User: The target is ribonuclease VapC.

Target sequence: MSYLIDTNVLSELRRRSPDPGVAAWFAQRPATTLYVSVLTLGEIRKGIEGVTDDRRRQALLDWLETDLPAFFTGRVLPIDRAVADRWGRLVAAAGRPLPAIESLLAATALTHDLVLVTRNSKDFAGLPVVTLNPWST

Starting nanobody, numbered sequentially along the chain: QVQLVESGGGLVQAGGSLRLSCAASGSVSSIDAMGWYRQAPGKQRDFLAVITSGGTTNYADSVKGRFTISRDNAKNTAYLQMNSLKVEDTAVYYCAAYGFGPVFSRYWGQGTQVTVSS

All structures and binding outcomes here are computed predictions, not laboratory measurements.

The first step makes Asp32→Ile, Thr57→Leu, Phe100→Tyr and Phe104→Val in the nanobody. What happens?

Model: The variant underperforms badly in silico and cannot be placed reliably on the target. In the starting template, CDR3's Phe100 lies against the target's Phe26, Ala31, Leu34 and Phe71, while Phe104 reaches Leu10, Leu13, Phe26, Phe71 and Phe72. Adding a hydroxyl to one ring and removing the other may spoil this hydrophobic fit, though no replacement is isolated.

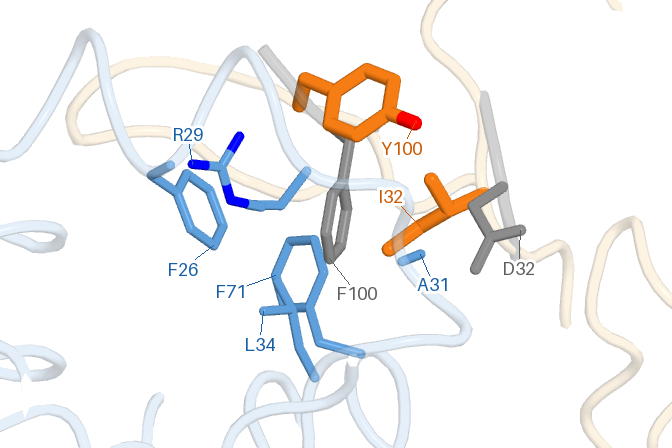
Phe100→Tyr and Asp32→Ile, overlaid on the earlier pose near target Phe26, Ala31 and Phe71, with old side chains gray, new ones orange and target residues blue. Each close-up shows one of several predicted models, with close polar atoms joined by dashes; the description keeps to bonds found in a majority of the models.

User: What about Arg106→Glu?

Model: It is predicted to be very harmful. The binder's Arg106 forms salt bridges with the target's Asp62 and Asp67. Glutamate probably turns attraction into repulsion, and no dependable pose remains.

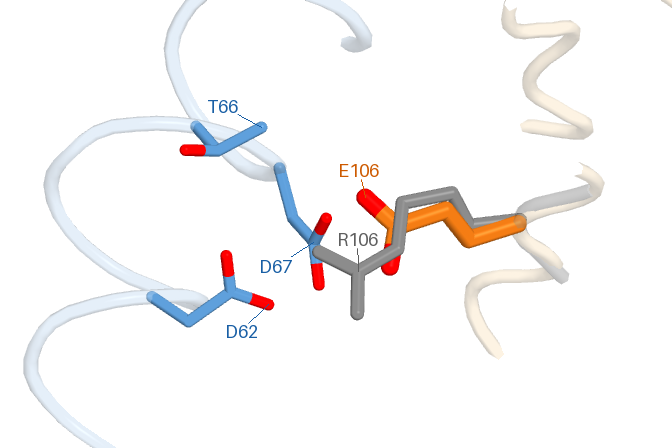
Arg106→Glu, overlaid on the earlier pose beside target Asp62 and Asp67.

User: And Val50→Ile, Gly101→Arg and Val103→Ser?

Model: Predicted binding is much weaker, with no trustworthy placement. In the template, Val50 touches the target's Thr73, Gly101 grazes its Phe26 and Ala27, and Val103 rests on its Pro18. These contacts don't reveal what causes the loss.

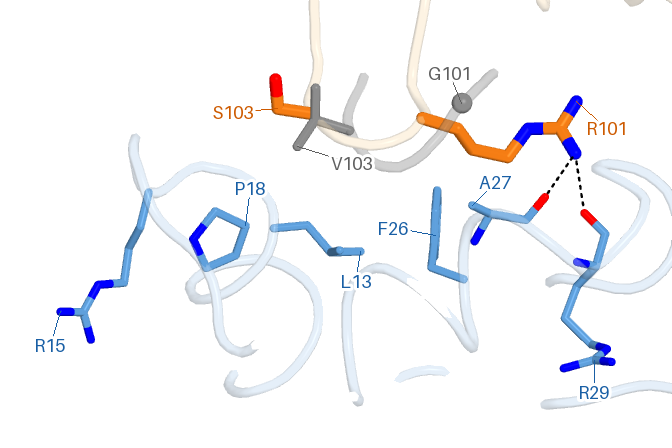
Gly101→Arg and Val103→Ser near target Pro18, Phe26 and Ala27.

User: How do Val50→Leu, Tyr98→Ile, Gly99→Asp and Phe100→Tyr fare?

Model: They are expected to hurt greatly, leaving the pose uncertain. The binder's Tyr98 covers the target's Asp67, Ala70 and Phe71. Losing that ring, or bringing a charge near Phe71 through Asp99, could be responsible.

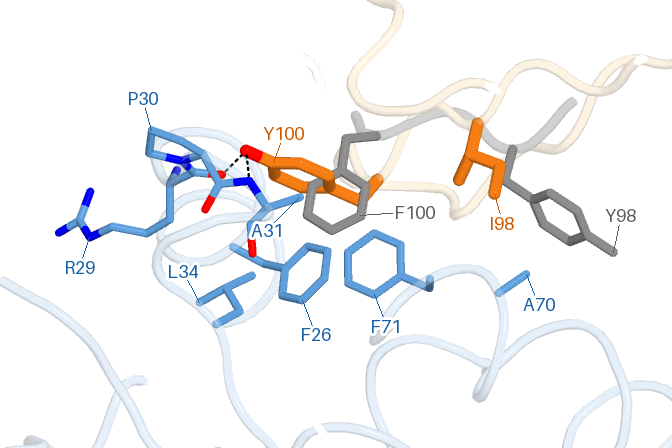
Phe100→Tyr and Tyr98→Ile near target Phe26, Ala70 and Phe71.

User: Next come Asn58→Asp, Phe100→Leu and Gly101→Asp.

Model: This set underperforms severely in silico, without a credible complex. Leucine offers less surface than Phe100 to the target's Phe26 and Phe71, and Asp101 puts a charge beside that nonpolar patch. Either might contribute.

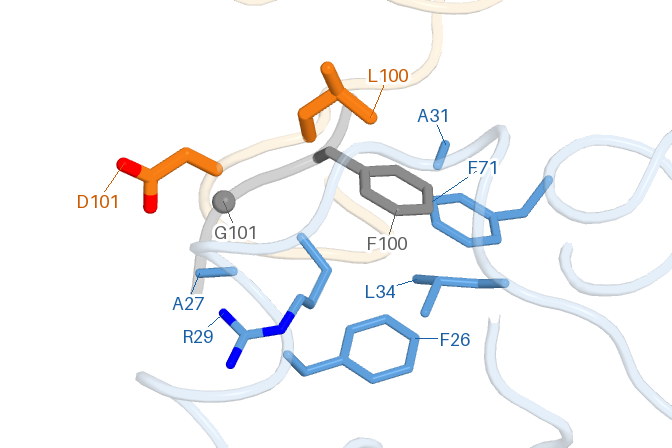
Phe100→Leu and Gly101→Asp near target Phe26, Ala27 and Phe71.

User: What do Asp32→Glu, Tyr98→Ala and Ser105→Ile do?

Model: The variant is predicted to bind far more weakly, and its position is unresolved. Alanine cannot cover the target's Asp67, Ala70 and Phe71 as Tyr98 does, a plausible cause, although the other replacements may matter too.

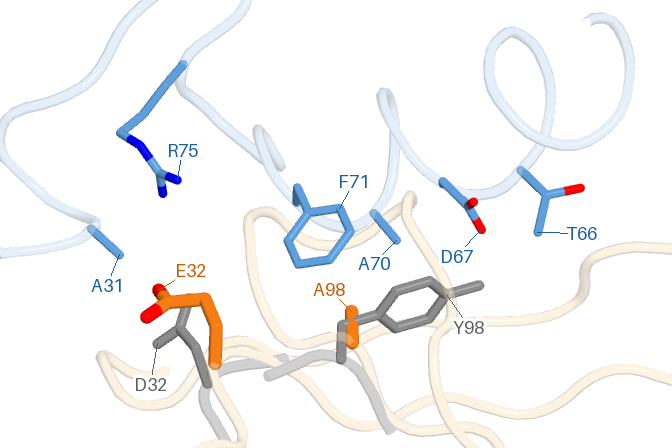
Tyr98→Ala and Asp32→Glu, overlaid on the earlier pose near target Ala31, Asp67 and Phe71.

User: How about Thr56→Ile, Val103→Ser and Arg106→Lys?

Model: This combination outperforms the template in silico and takes its place. CDR2's Ile56 settles against the target's Gly74, which threonine only brushed. Ser103 trades contact with the target's Pro18 for a hydrogen bond to its Leu13 backbone. Lys106 keeps the salt bridge to Asp67, though not to Asp62. The binder's Gly101 also gains a backbone hydrogen bond with the target's Ala27. The added hydrogen bonds may help, but the credit is shared.

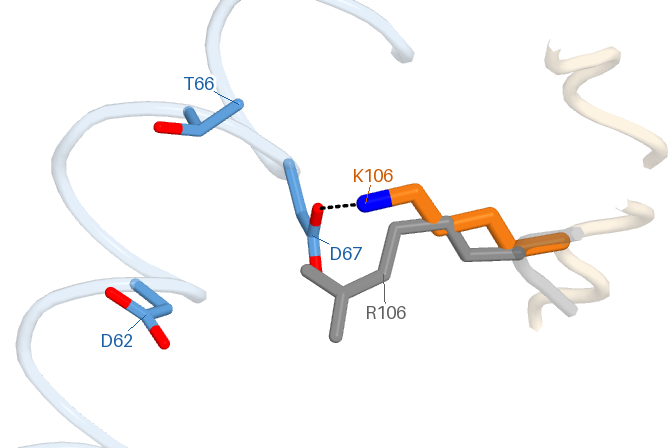
Arg106→Lys beside target Asp62, Thr66 and Asp67.

User: What follows from Phe104→Leu?

Model: Tighter binding is predicted, so Leu104 enters the template. It gives up the target's Leu10 and Phe72, keeps Leu13, Phe26 and Phe71, and gains a backbone hydrogen bond with Leu13. The binder's Phe100 now reaches Phe72. Perhaps the smaller hydrophobic side chain lets the loop seat better in this pose.

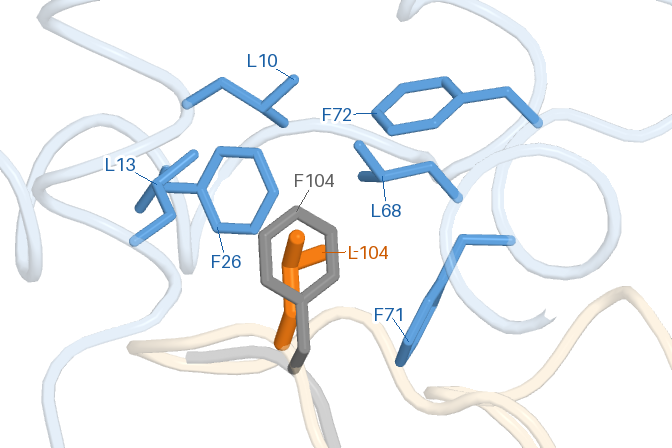
Phe104→Leu among target Leu10, Leu13, Phe26, Phe71 and Phe72.

User: And Ser30→Gly, Gly101→Lys, Ser103→Thr and Leu104→Phe?

Model: Together they are expected to hurt, so the template stays. Phe104 regains the target's Leu10 and Phe72 but loses the backbone bond to Leu13, possibly part of the cost. Thr103 meets the target's Leu13 and Ala23, Lys101 merely skims its Ala27, and position 30 stays off the interface.

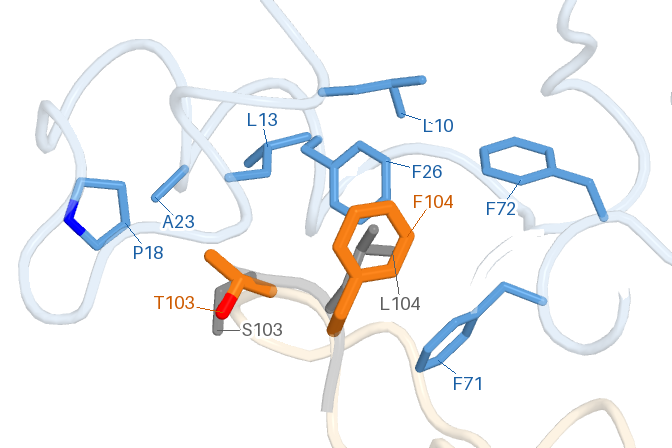
Leu104→Phe and Ser103→Thr near target Leu13, Ala23 and Phe26.

User: What about Ser53→Arg, Gly99→Val, Gly101→Arg and Leu104→Phe?

Model: These are predicted to be helpful and become the template. The pose shifts. Arg101 hydrogen-bonds to the backbone of the target's Phe26, Ala27 and Arg29 and lies against Phe26 and Phe71, which suits its long stem and hydrogen-donating tip. Phe104 retains the Leu13 backbone bond while extending to the target's Trp63, Asp67 and Leu68. Arg53 and Val99 make no lasting contact.

In the framework, Tyr37 moves from the target's Thr66 to hydrogen-bond with Asp62, and Gln44 meets the target's Gln58. Arg101 and Phe104 each appeared in unsuccessful combinations, so their value seems to depend on context.

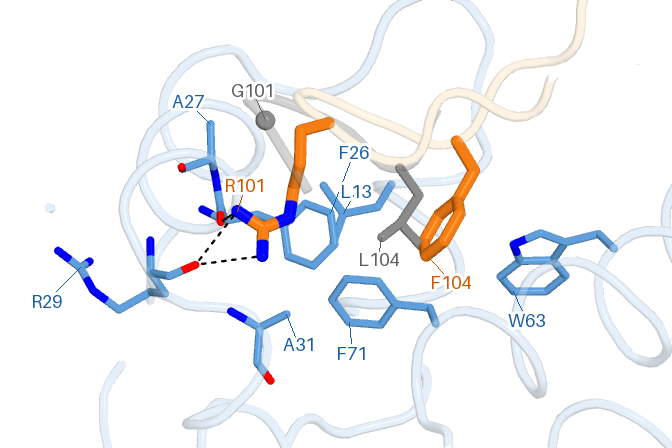
Leu104→Phe and Gly101→Arg near target Leu13, Phe26, Ala27, Arg29 and Trp63.

User: Does Tyr98→Phe matter?

Model: It underperforms sharply in silico. Tyr98 hydrogen-bonds to the target's Thr66 and lies along Thr66 and Asp67. Phenylalanine loses that bond and touches Thr66 and Ala70, while the framework loses its hold on the target's Asp62 and Gln58. The hydroxyl may help maintain this orientation.

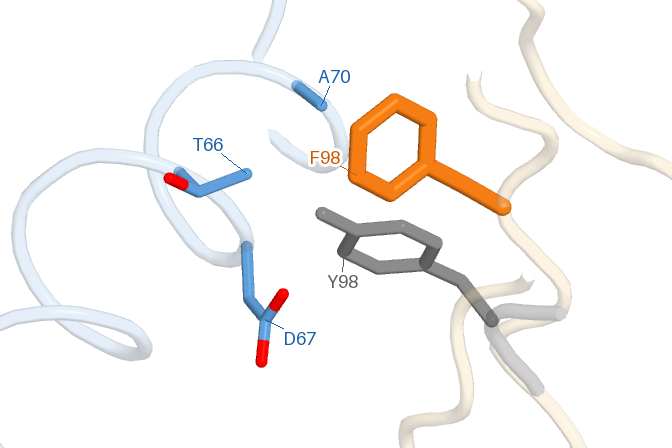
Tyr98→Phe beside target Thr66, Asp67 and Ala70.

User: And Tyr98→Trp?

Model: Much weaker binding is predicted. Tryptophan still covers the target's Thr66 and Asp67 but hydrogen-bonds to Asp67 instead. The binder's Gln44, Phe100 and Arg101 each lose a contact, suggesting that the larger ring unsettles the wider interface.

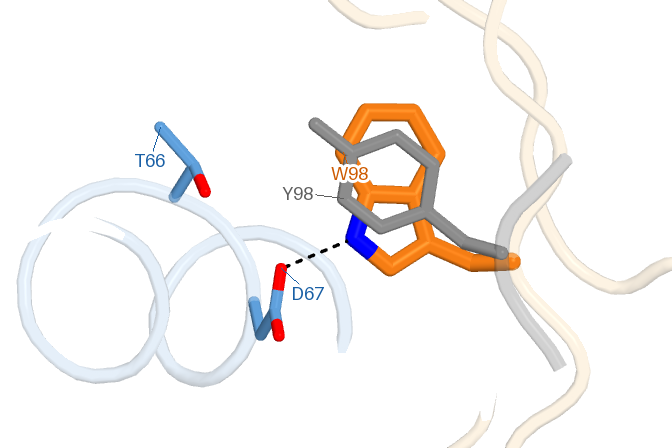
Tyr98→Trp beside target Thr66 and Asp67.

User: What does Thr52→Met do?

Model: It is predicted to be harmless but no better, and is not kept. Both side chains touch the target's Ala70. The binder's Gln44 gains a hydrogen bond to Gln58, while Tyr98 loses its bond to Thr66, so that bond alone probably doesn't explain the preference for tyrosine.

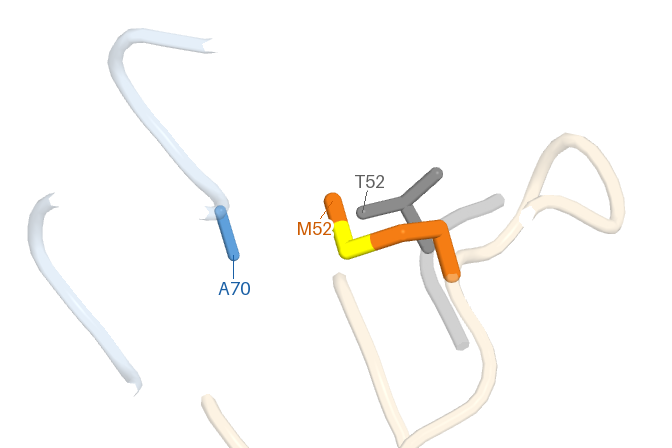
Thr52→Met beside target Ala70.

User: How do Arg101→Gly, Ser103→Thr and Lys106→Arg fare?

Model: They are expected to hurt substantially, and no reliable pose emerges. Glycine removes the side chain that grips the target's backbone at Phe26, Ala27 and Arg29. That is a likely cause, though the milder replacements facing the target's Leu13, Asp62 and Asp67 cannot be cleared.

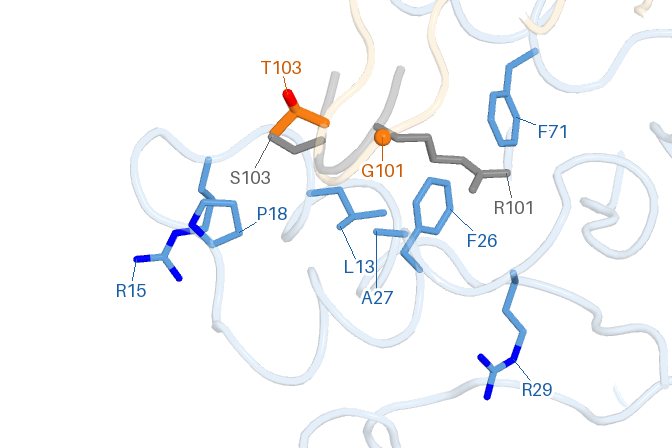
Arg101→Gly and Ser103→Thr near target Leu13, Phe26, Ala27 and Arg29.

User: What about Val50→Ile alone?

Model: It is predicted to bind more tightly and joins the template. Val50 has no consistent target contact in this pose, whereas isoleucine just reaches the target's Thr66 and Ala70. It may fill a small gap, but such light contact explains little.

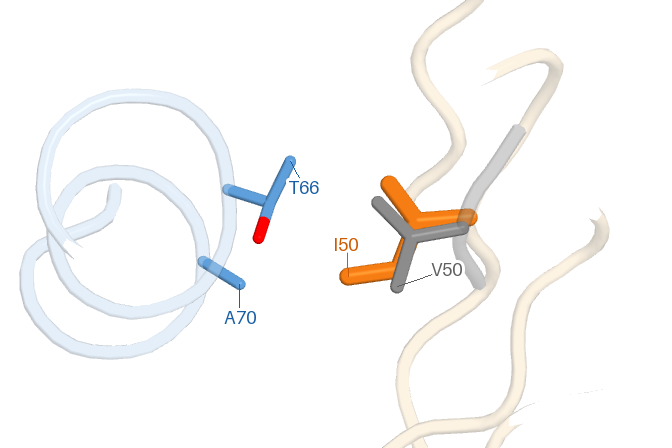
Val50→Ile near target Thr66 and Ala70.

User: And Pro102→Ile?

Model: This is predicted to be highly harmful, with no convincing placement. Pro102 only brushes the target's Leu13, Ala23, Phe26 and Ala27, so its role may be to hold CDR3 in shape through its rigid ring.

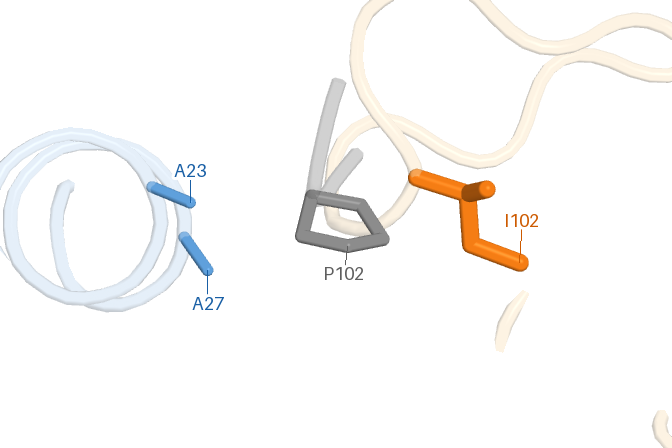
Pro102→Ile near target Ala23 and Ala27.

User: What comes of Thr52→Arg?

Model: Predicted binding is essentially unchanged, and Thr52 stays. Threonine hardly reaches the target's Ala70, while arginine lies against it and hydrogen-bonds to its backbone and to Thr73. The cost of desolvating and ordering a flexible, charged side chain may cancel the gain.

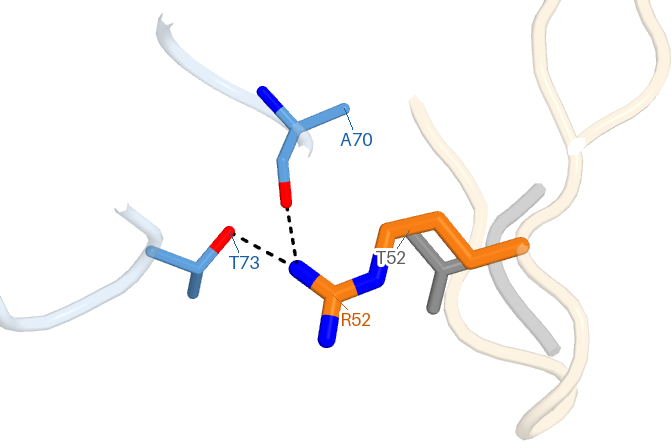
Thr52→Arg beside target Ala70 and Thr73.

User: How about Ile56→Thr, Pro102→Gln, Ser103→Met and Lys106→Val?

Model: The variant underperforms heavily in silico and has no settled pose. Valine cannot reproduce Lys106's salt bridges with the target's Asp62 and Asp67, the loop loses its proline, and methionine may crowd the target's Leu13. Their separate effects are unknown.

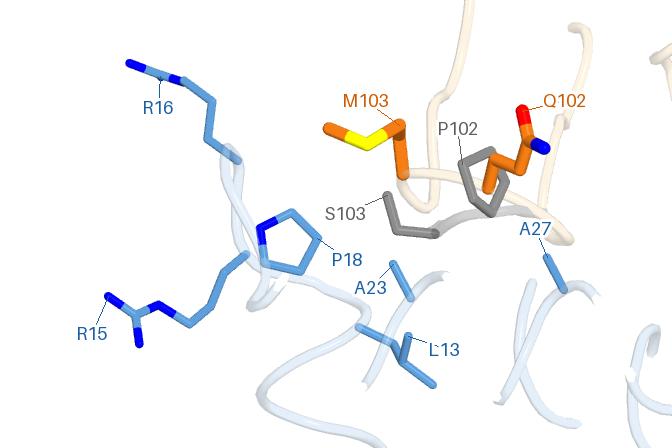
Ser103→Met and Pro102→Gln, overlaid on the earlier pose near target Leu13, Pro18 and Ala23.

User: Which design is best overall?

Model: The template completed by Val50→Ile, which far outperforms the start in silico and has a confidently modelled interface. It also carries Ser53→Arg, Thr56→Ile, Gly99→Val, Gly101→Arg, Val103→Ser and Arg106→Lys.

Final sequence: QVQLVESGGGLVQAGGSLRLSCAASGSVSSIDAMGWYRQAPGKQRDFLAIITRGGITNYADSVKGRFTISRDNAKNTAYLQMNSLKVEDTAVYYCAAYVFRPSFSKYWGQGTQVTVSS

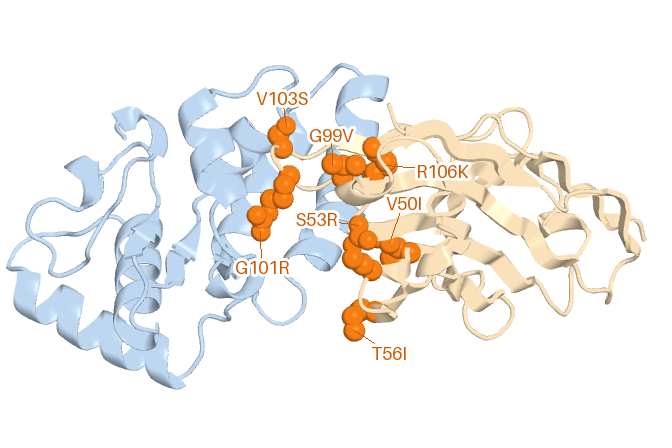
The final complex, with the target pale blue, the binder pale orange and side chains that differ from the start as orange spheres.

User: What does this target want from a binder?

Model: The predictions favor a CDR3 that covers the hydrophobic patch around the target's Leu13, Phe26 and Phe71. That means phenylalanine at binder position 100 and a sizeable hydrophobe at 104, leucine or phenylalanine depending on the pose. Alongside them, Arg101 and Ser103 meet the target's backbone around Ala27 and its Leu13 respectively, though neither was tested alone, and Pro102 appears to shape the loop.

Along the target's acidic helix, they favor tyrosine at binder position 98 against Thr66 and Asp67, a positive charge at 106 for Asp62 and Asp67, and isoleucine at 50. Framework Tyr37, Gln44 and Phe47 add support, while position 52 tolerates larger side chains without benefit.

They disfavor a negative charge at 106, phenylalanine or tryptophan at 98, and replacing Pro102. Combinations that alter Phe100 or remove Arg101 also fare poorly.